Researcher: The target is a MerR-like helix-turn-helix DNA binding domain protein: MQSRYTQVADAELLTVGQAAAELGVHGDTIRRWAKAGKIFEIRTPTGHRRFRAPDIAAIKNGDCSDPPGSE

The starting antibody Fv, numbered sequentially along each chain, is: VH: QVQLQESGGDLVKPGGSLRLSCAASGFTFSKSAMNWVRQAPGKGLEWLSSIDNSGSFINYADSVKGRFTISRDNAKNSLYLQMNSLRAEDTAVYYCARTDIDSDIAGAMQYWGQGTLVTVSS VL: QSALTQPPSASGSPGQSVTISCTGTSSNIGYYDDVSWYQQHPGKAPKLMIYEDSERPSGVPDRFSGSKSGNTASLTVSGLQAEDEADYFCSSSDDNLKYVFGGGTKLTVL

Co-folded model of the target and the binder:
Amino acid sequence: MQSRYTQVADAELLTVGQAAAELGVHGDTIRRWAKAGKIFEIRTPTGHRRFRAPDIAAIKNGDCSDPPGSE
Amino acid sequence: QVQLQESGGDLVKPGGSLRLSCAASGFTFSKSAMNWVRQAPGKGLEWLSSIDNSGSFINYADSVKGRFTISRDNAKNSLYLQMNSLRAEDTAVYYCARTDIDSDIAGAMQYWGQGTLVTVSS
Amino acid sequence: QSALTQPPSASGSPGQSVTISCTGTSSNIGYYDDVSWYQQHPGKAPKLMIYEDSERPSGVPDRFSGSKSGNTASLTVSGLQAEDEADYFCSSSDDNLKYVFGGGTKLTVL
């Protein structure tokens, strides 16, 4: 079993739908949170939104600090 | 204001080659991902290839991989499709289409050219 | 066959609502990626109507709405008007960022 830190460093990327399912919210909520800077988003070469699994897990567990680059 | 203009469509024989161009204006071409999509007469849309803003990411549909090559020249605001070993089933209108990599419209082709017709026939 | 399945046709009378379905697999629609919808009038390039399952670009009327549940996306056109008569295509991408289009639905306004 990989350590928790090693899995974060390997940075599995989630789609909007996967992130929404993990948090029990609608995809629209994920997109709004990303636009507001509450979740750090990564864009694929084709412009699709992706989210790092550890960032989503932190929100799910209530352990969220401000996302990177948030104001 | 965003404009995409395809050119280079022609009548060619099977086994032949053709190079399509797409001239871009009204936006920062070097910050956009670009796509080629075709539509056979009376048929649906078929995605063929994408290229990111720098040209470092390229992918192809299985139907054209190895025969078609996408490229871009950011200094000329131009996208290209080199088509080799053409077949009758490549007969279609060919569109270039833009996706933004850093706008609110994620992963979708918002802007399209008018298309250029390629006919592959004996 | 397209990896995304749409009915070949749909119809409705002016003022009614019509829903067009788009069904795929978990690798292209389902749980994993966003659906876009394109409208195409004869002889014209496609126009983006819906992106990210349900979002409308500026200039698209709110009578066009999109949704997704499981492996099925839906485009609903309410308050149907004559100019809505067109072909409609769904699109998504796979894990390798390759796009796919549905086979298209011809919407007729009766």

Modeller: All structures and outcomes here are computed predictions, not experimental measurements.

Researcher: What does VL E52K+S54V do?

Modeller: It brings a large predicted loss, with no reliable pose. In CDR-L2, VL E52 forms salt bridges with target R31 and R49, while VL S54 only grazes target D28. Lysine probably turns that attraction into repulsion.

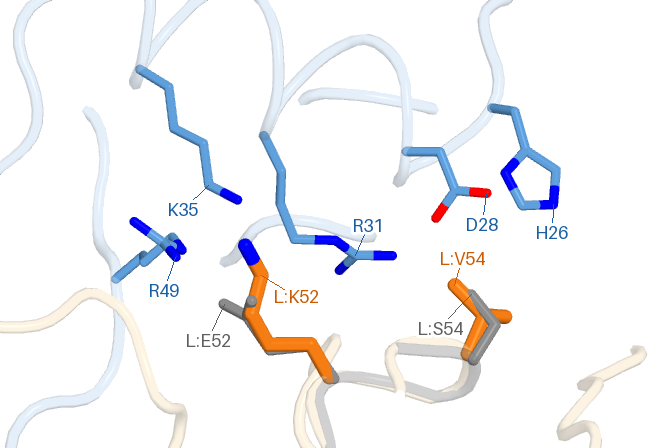
VL E52K+S54V overlaid on the earlier pose near target D28, R31 and R49, with old side chains gray, new ones orange and target residues blue. These views use one predicted model apiece and draw its polar contacts as dashes; the text counts only contacts that most of the models share.

Researcher: And VH S103D with VL D33A+E52W?

Modeller: That ranks far worse, and its placement is uncertain. VH S103 in CDR-H3 has a backbone hydrogen bond to target R43, and VL D33 in CDR-L1 pairs with target R50. Removing two acids that face arginines is a plausible cause.

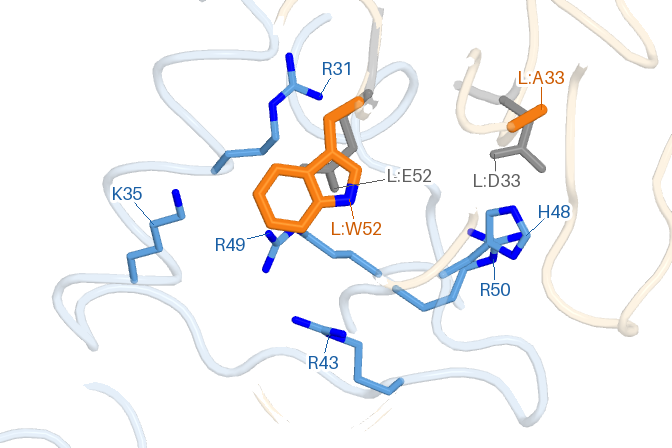
VL D33A+E52W overlaid on the earlier pose near target R31, R49 and R50.

Researcher: How about VH S50D with VL S93A+L97Y?

Modeller: Predicted binding is much weaker, without a dependable pose. VH S50 and VL S93 lightly touch target T46 and H48 respectively, and VL L97 in CDR-L3 rests on target T44. Added charge or bulk may fit poorly against this target loop.

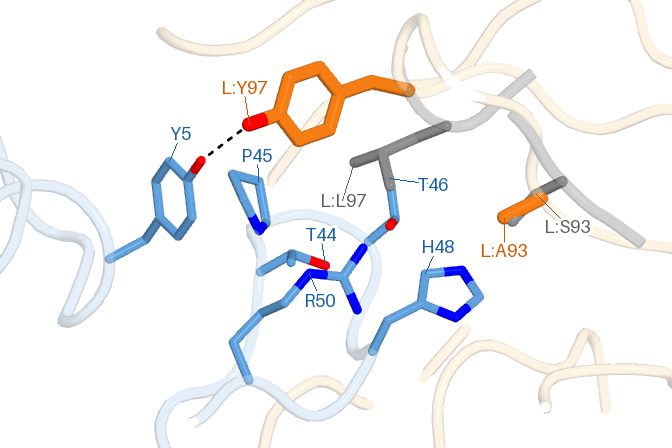
VL S93A+L97Y near target T44, T46 and H48.

Researcher: What comes of VH D52I+S103Q?

Modeller: It is inferior by the score. VH 52 in CDR-H2 still meets target P45, and VH 103 keeps its backbone bond, but the pose shifts. The VH G107 backbone bond moves from target G47 to T46. Despite new CDR-L3 contacts, VH A106 leaves target R49 and VL L97 leaves target T44.

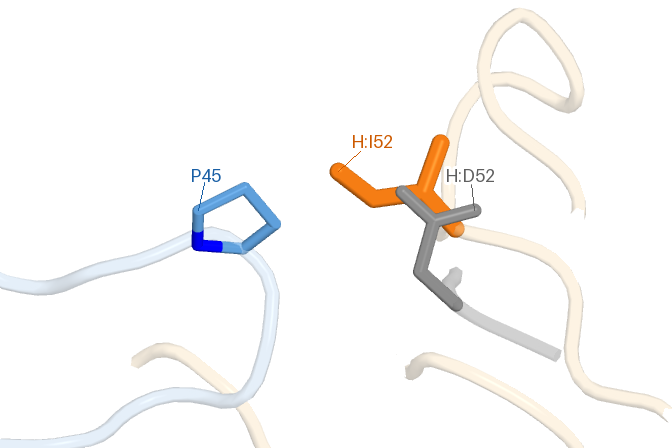
VH D52I beside target P45.

Researcher: And VH S103I+G107D with VL S93G?

Modeller: Predicted affinity decreases sharply, and no convincing pose emerges. VH G107 bonds backbone to backbone with target G47, a close approach that may not accommodate aspartate. The two serine changes could also contribute.

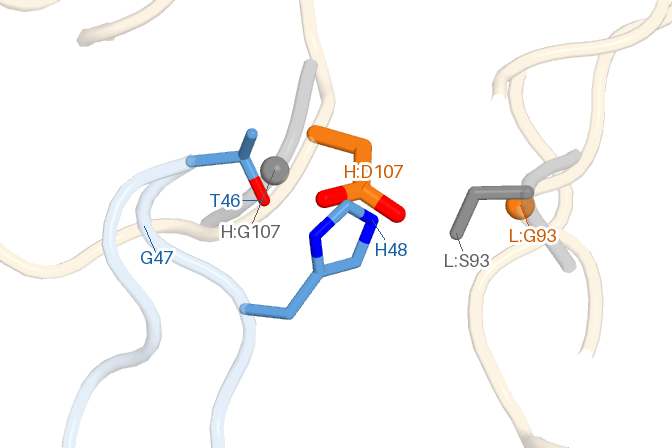
VH G107D and VL S93G overlaid on the earlier pose near target T46, G47 and H48.

Researcher: What about VH S50N with VL Y99F?

Modeller: It ranks worse. Phenylalanine keeps the tyrosine's packing on target T46 and H48, and VH 50 still just brushes T46. VL Y32 gains target T15 while VL L97 loses target T44, which hardly explains the result.

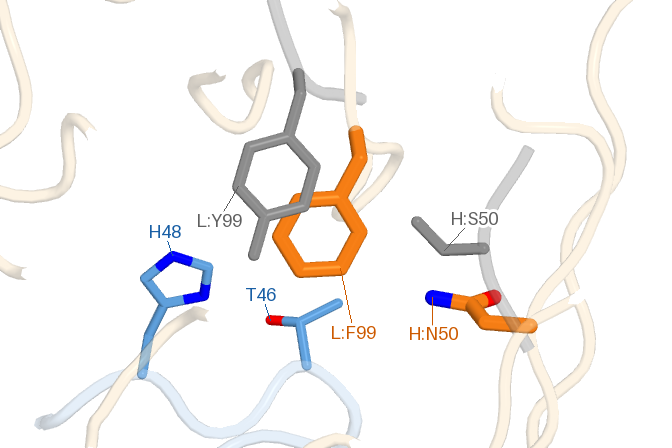
VH S50N and VL Y99F near target T46 and H48.

Researcher: How does VH D52N+G107D with VL D33Q fare?

Modeller: It is far inferior by the score, with an unresolved pose. Aspartate again replaces the glycine beside target G47, and neutral glutamine cannot keep the VL D33 salt bridge to target R50. Either might be responsible, as might the change beside target P45.

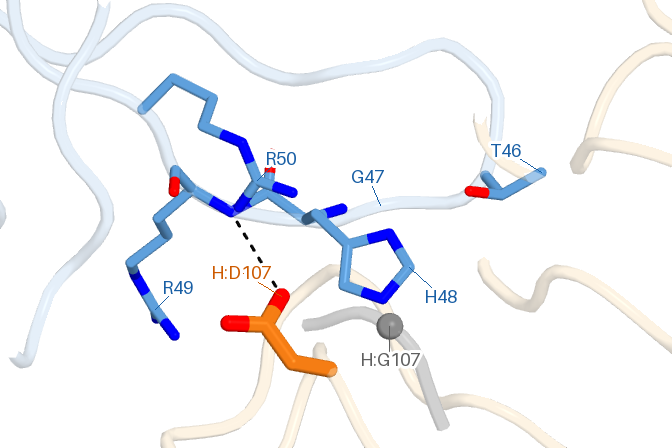
VH G107D near target T46, G47 and H48.

Researcher: And VH G107A with VL E52Q?

Modeller: The predicted loss is large, and the pose unreliable. Glutamine retains glutamate's shape but lacks the charge that pairs with target R31 and R49. Alanine adds a methyl near target G47, and this round cannot separate the two effects.

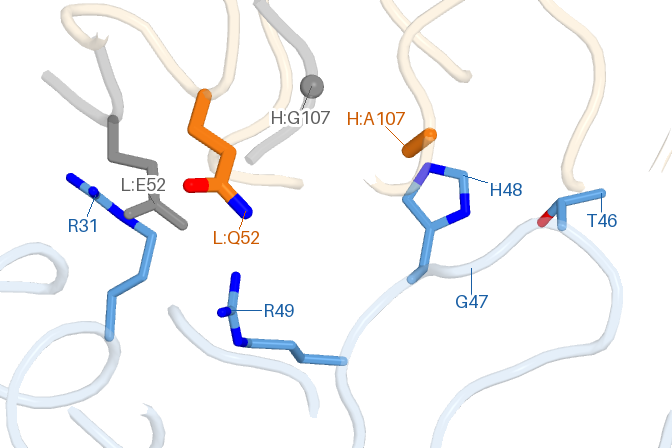
VH G107A and VL E52Q near target R31, G47 and R49.

Researcher: What happens with VH S103Y and VL S93M?

Modeller: The pair ranks far worse and finds no trustworthy pose. Two small serines, near target R43 and H48 respectively, become much larger residues, so crowding is a reasonable guess.

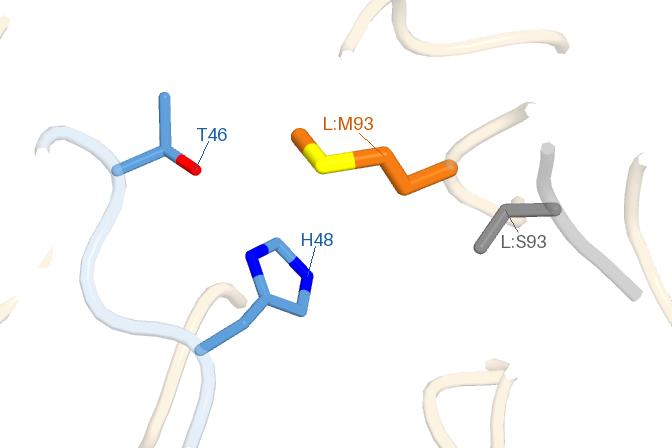
VL S93M near target T46 and H48.

Researcher: And VH D52Q with VL D34E?

Modeller: Predicted binding is about unchanged, so the starting design remains the running best. The pose shifts, and the longer VL acid trades target R31 for R50 while packing on H48. VL Y32 and D94 gain hydrogen bonds, but CDR-H2 loosens on target P45 and CDR-H3 loses contacts with target G47 and R49. These seem to cancel.

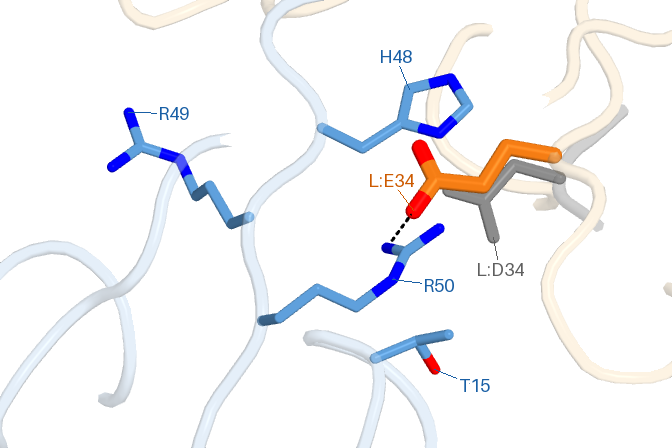
VL D34E near target H48 and R50, with the old binder overlaid on the new pose.

Researcher: What about VH G107A with VL Y32D+S93T?

Modeller: This is a predicted gain and becomes the running best. VL 32 gives up target Q18 to pack on T15 and form a salt bridge with R50, while VL D33 now engages target V16 and R31. VL T93 hydrogen-bonds to target H48, and VH A107 and VL L97 pack against it. The bond to target G47 and the VL Y99 packing disappear.

An extra acid plausibly suits this arginine-rich surface, though no change is isolated. Since alanine is tolerated here, VL E52Q looks the likelier cause of the earlier loss.

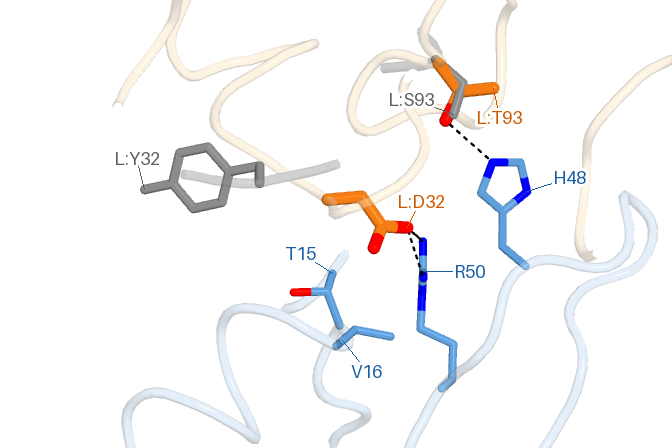
VL Y32D+S93T near target T15, H48 and R50, with the old binder overlaid on the new pose.

Researcher: From there, what does VH D102F+S103G with VL D32S do?

Modeller: Predicted affinity decreases. Serine loses the VL D32 contacts with target T15 and R50, and VL D33 loses its bridge to target R31, although a few contacts form elsewhere. VH 102 still only skims target R43, and VH 103 keeps its backbone bond, so the missing acid is the leading suspect.

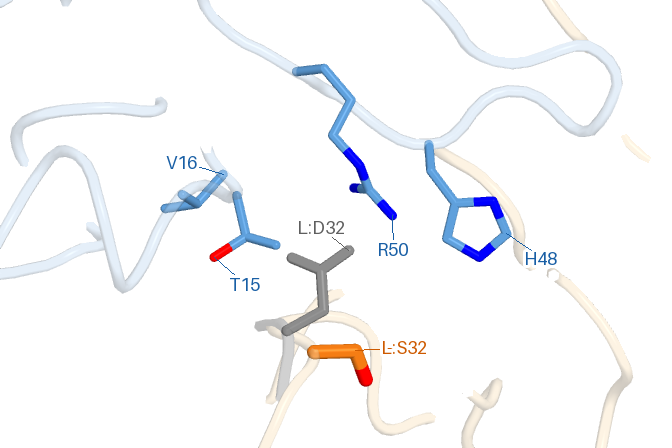
VL D32S near target T15 and R50.

Researcher: And VH D52Y+F57M?

Modeller: Predicted binding is far weaker, with no settled pose. Both original residues lie against target P45. Enlarging one while removing the other's aromatic ring may spoil the fit around that proline.

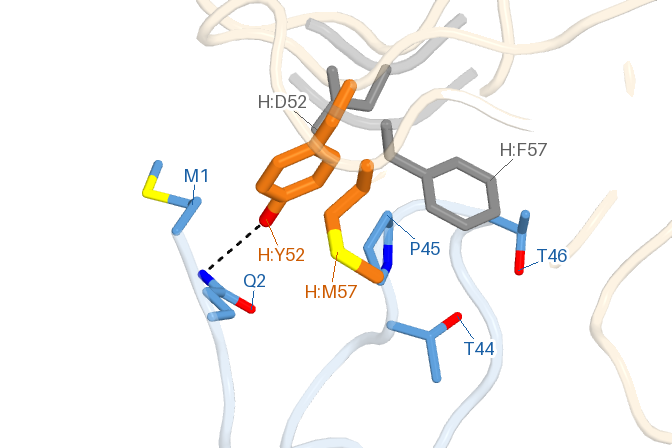
VH D52Y+F57M near target P45.

Researcher: How about VH F29S+D102Y?

Modeller: It is superior by the score and is carried forward. VH Y102 packs on target R43, which aspartate scarcely reached, and aromatic rings often lie well against arginine. Phenylalanine made no such contact in its round, so a ring alone may not suffice. VH 29 in CDR-H1 has no lasting target contact either way, but an indirect effect remains possible.

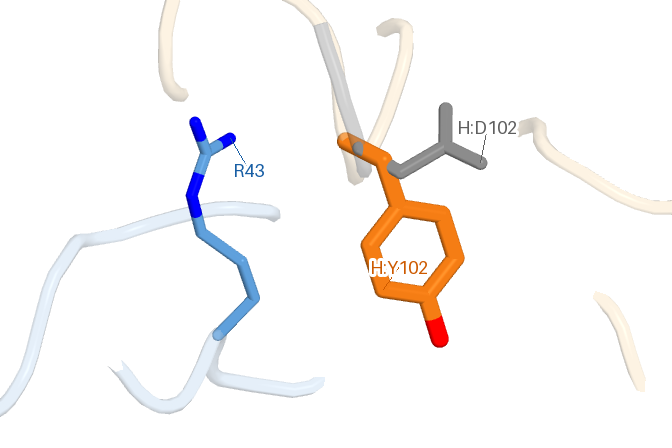
VH D102Y beside target R43.

Researcher: And VH T99Q with VL D33L?

Modeller: That ranks far worse. VH Q99 turns a faint contact with target T46 into a hydrogen bond to its backbone. However, leucine drops the VL D33 contacts with target V16 and R31 and merely grazes T15. VH I101 and Y102 also lose target R43, and I101 leaves target G47. The new bond apparently cannot compensate.

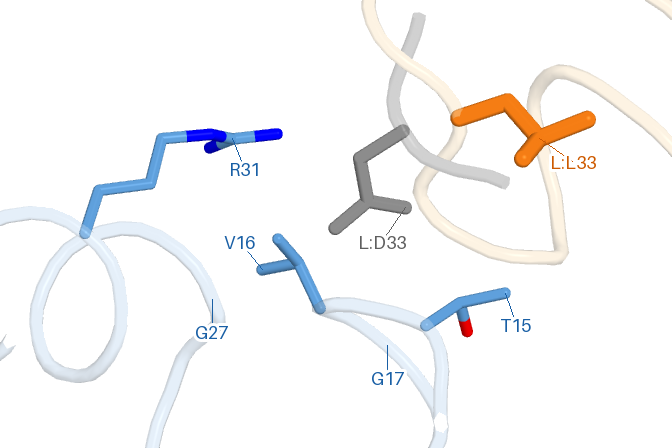
VL D33L near target T15, V16 and R31.

Researcher: What does VH T99I with VL T93S give?

Modeller: Predicted affinity increases, making this the running best. The restored serine keeps the hydrogen bond to target H48 without threonine's packing, and VL Y99 regains target T46. VH I99 touches T46 as lightly as threonine did, so the contacts explain little of the gain.

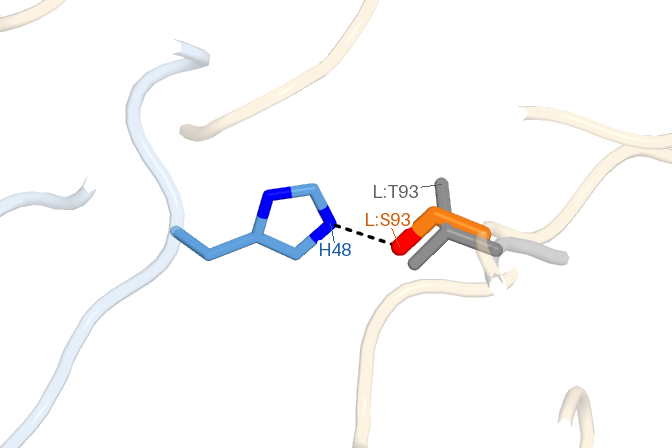
VL T93S beside target H48.

Researcher: And VH A33I with VL L97S?

Modeller: It is a large predicted loss. Isoleucine in CDR-H1 packs on target P45 and T46, which alanine only brushed, but serine abandons the leucine's packing on target T44 and H48. Two hydrogen bonds to the target backbone appear, while VH I101 loses its bond to target R43 and VL Y99 its packing on T46. Losing the leucine, crowding the loop, or both may be to blame.

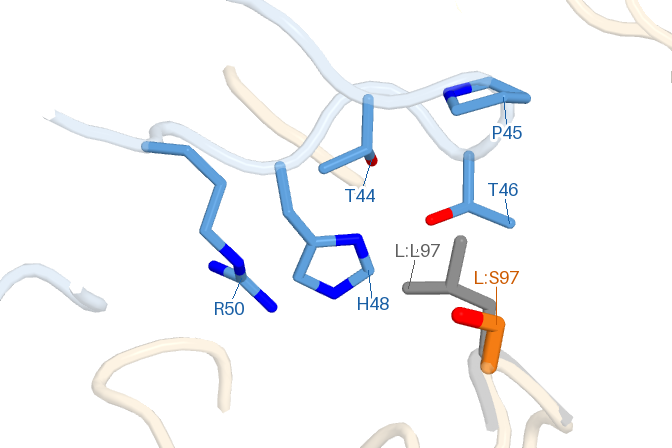
VL L97S near target T44, T46 and H48.

Researcher: Which design is best overall?

Modeller: The one carrying VH F29S+T99I+D102Y+G107A and VL Y32D, with VL 93 back to serine. It ranks far better than the start and has a confidently predicted interface: VH: QVQLQESGGDLVKPGGSLRLSCAASGFTSSKSAMNWVRQAPGKGLEWLSSIDNSGSFINYADSVKGRFTISRDNAKNSLYLQMNSLRAEDTAVYYCARIDIYSDIAAAMQYWGQGTLVTVSS VL: QSALTQPPSASGSPGQSVTISCTGTSSNIGYDDDVSWYQQHPGKAPKLMIYEDSERPSGVPDRFSGSKSGNTASLTVSGLQAEDEADYFCSSSDDNLKYVFGGGTKLTVL

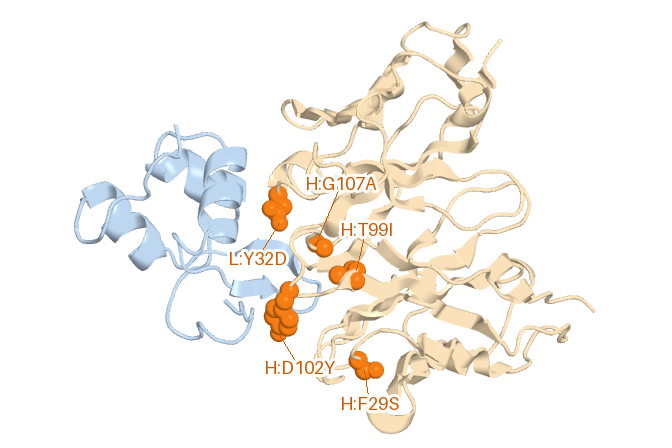
The whole final complex, with the target pale blue, the binder pale orange and side chains that differ from the start as orange spheres.

Researcher: What does this target want from a binder?

Modeller: The predictions favor acids facing its arginines: VL D32 with target R50, VL D33 with R31, and VL E52 with R49. They also favor a close fit around the target stretch from R43 to R49. VH Y102 packs on R43, while VH I101, S103 and D104 use their backbones to bond with R43 or R49. VH D52 and F57 meet target P45, and VL L97 and Y99 cover target T44 and T46. Target H48 suits the small VH A107 and hydrogen bonds from VL D34 and a hydroxyl at VL 93.

The predictions disfavor removing those three acids, replacing VL L97, putting aspartate at VH 107, or adding much bulk at VH 52, VH 103 or VL 93. Every round combines changes, so these preferences at single positions remain inferences.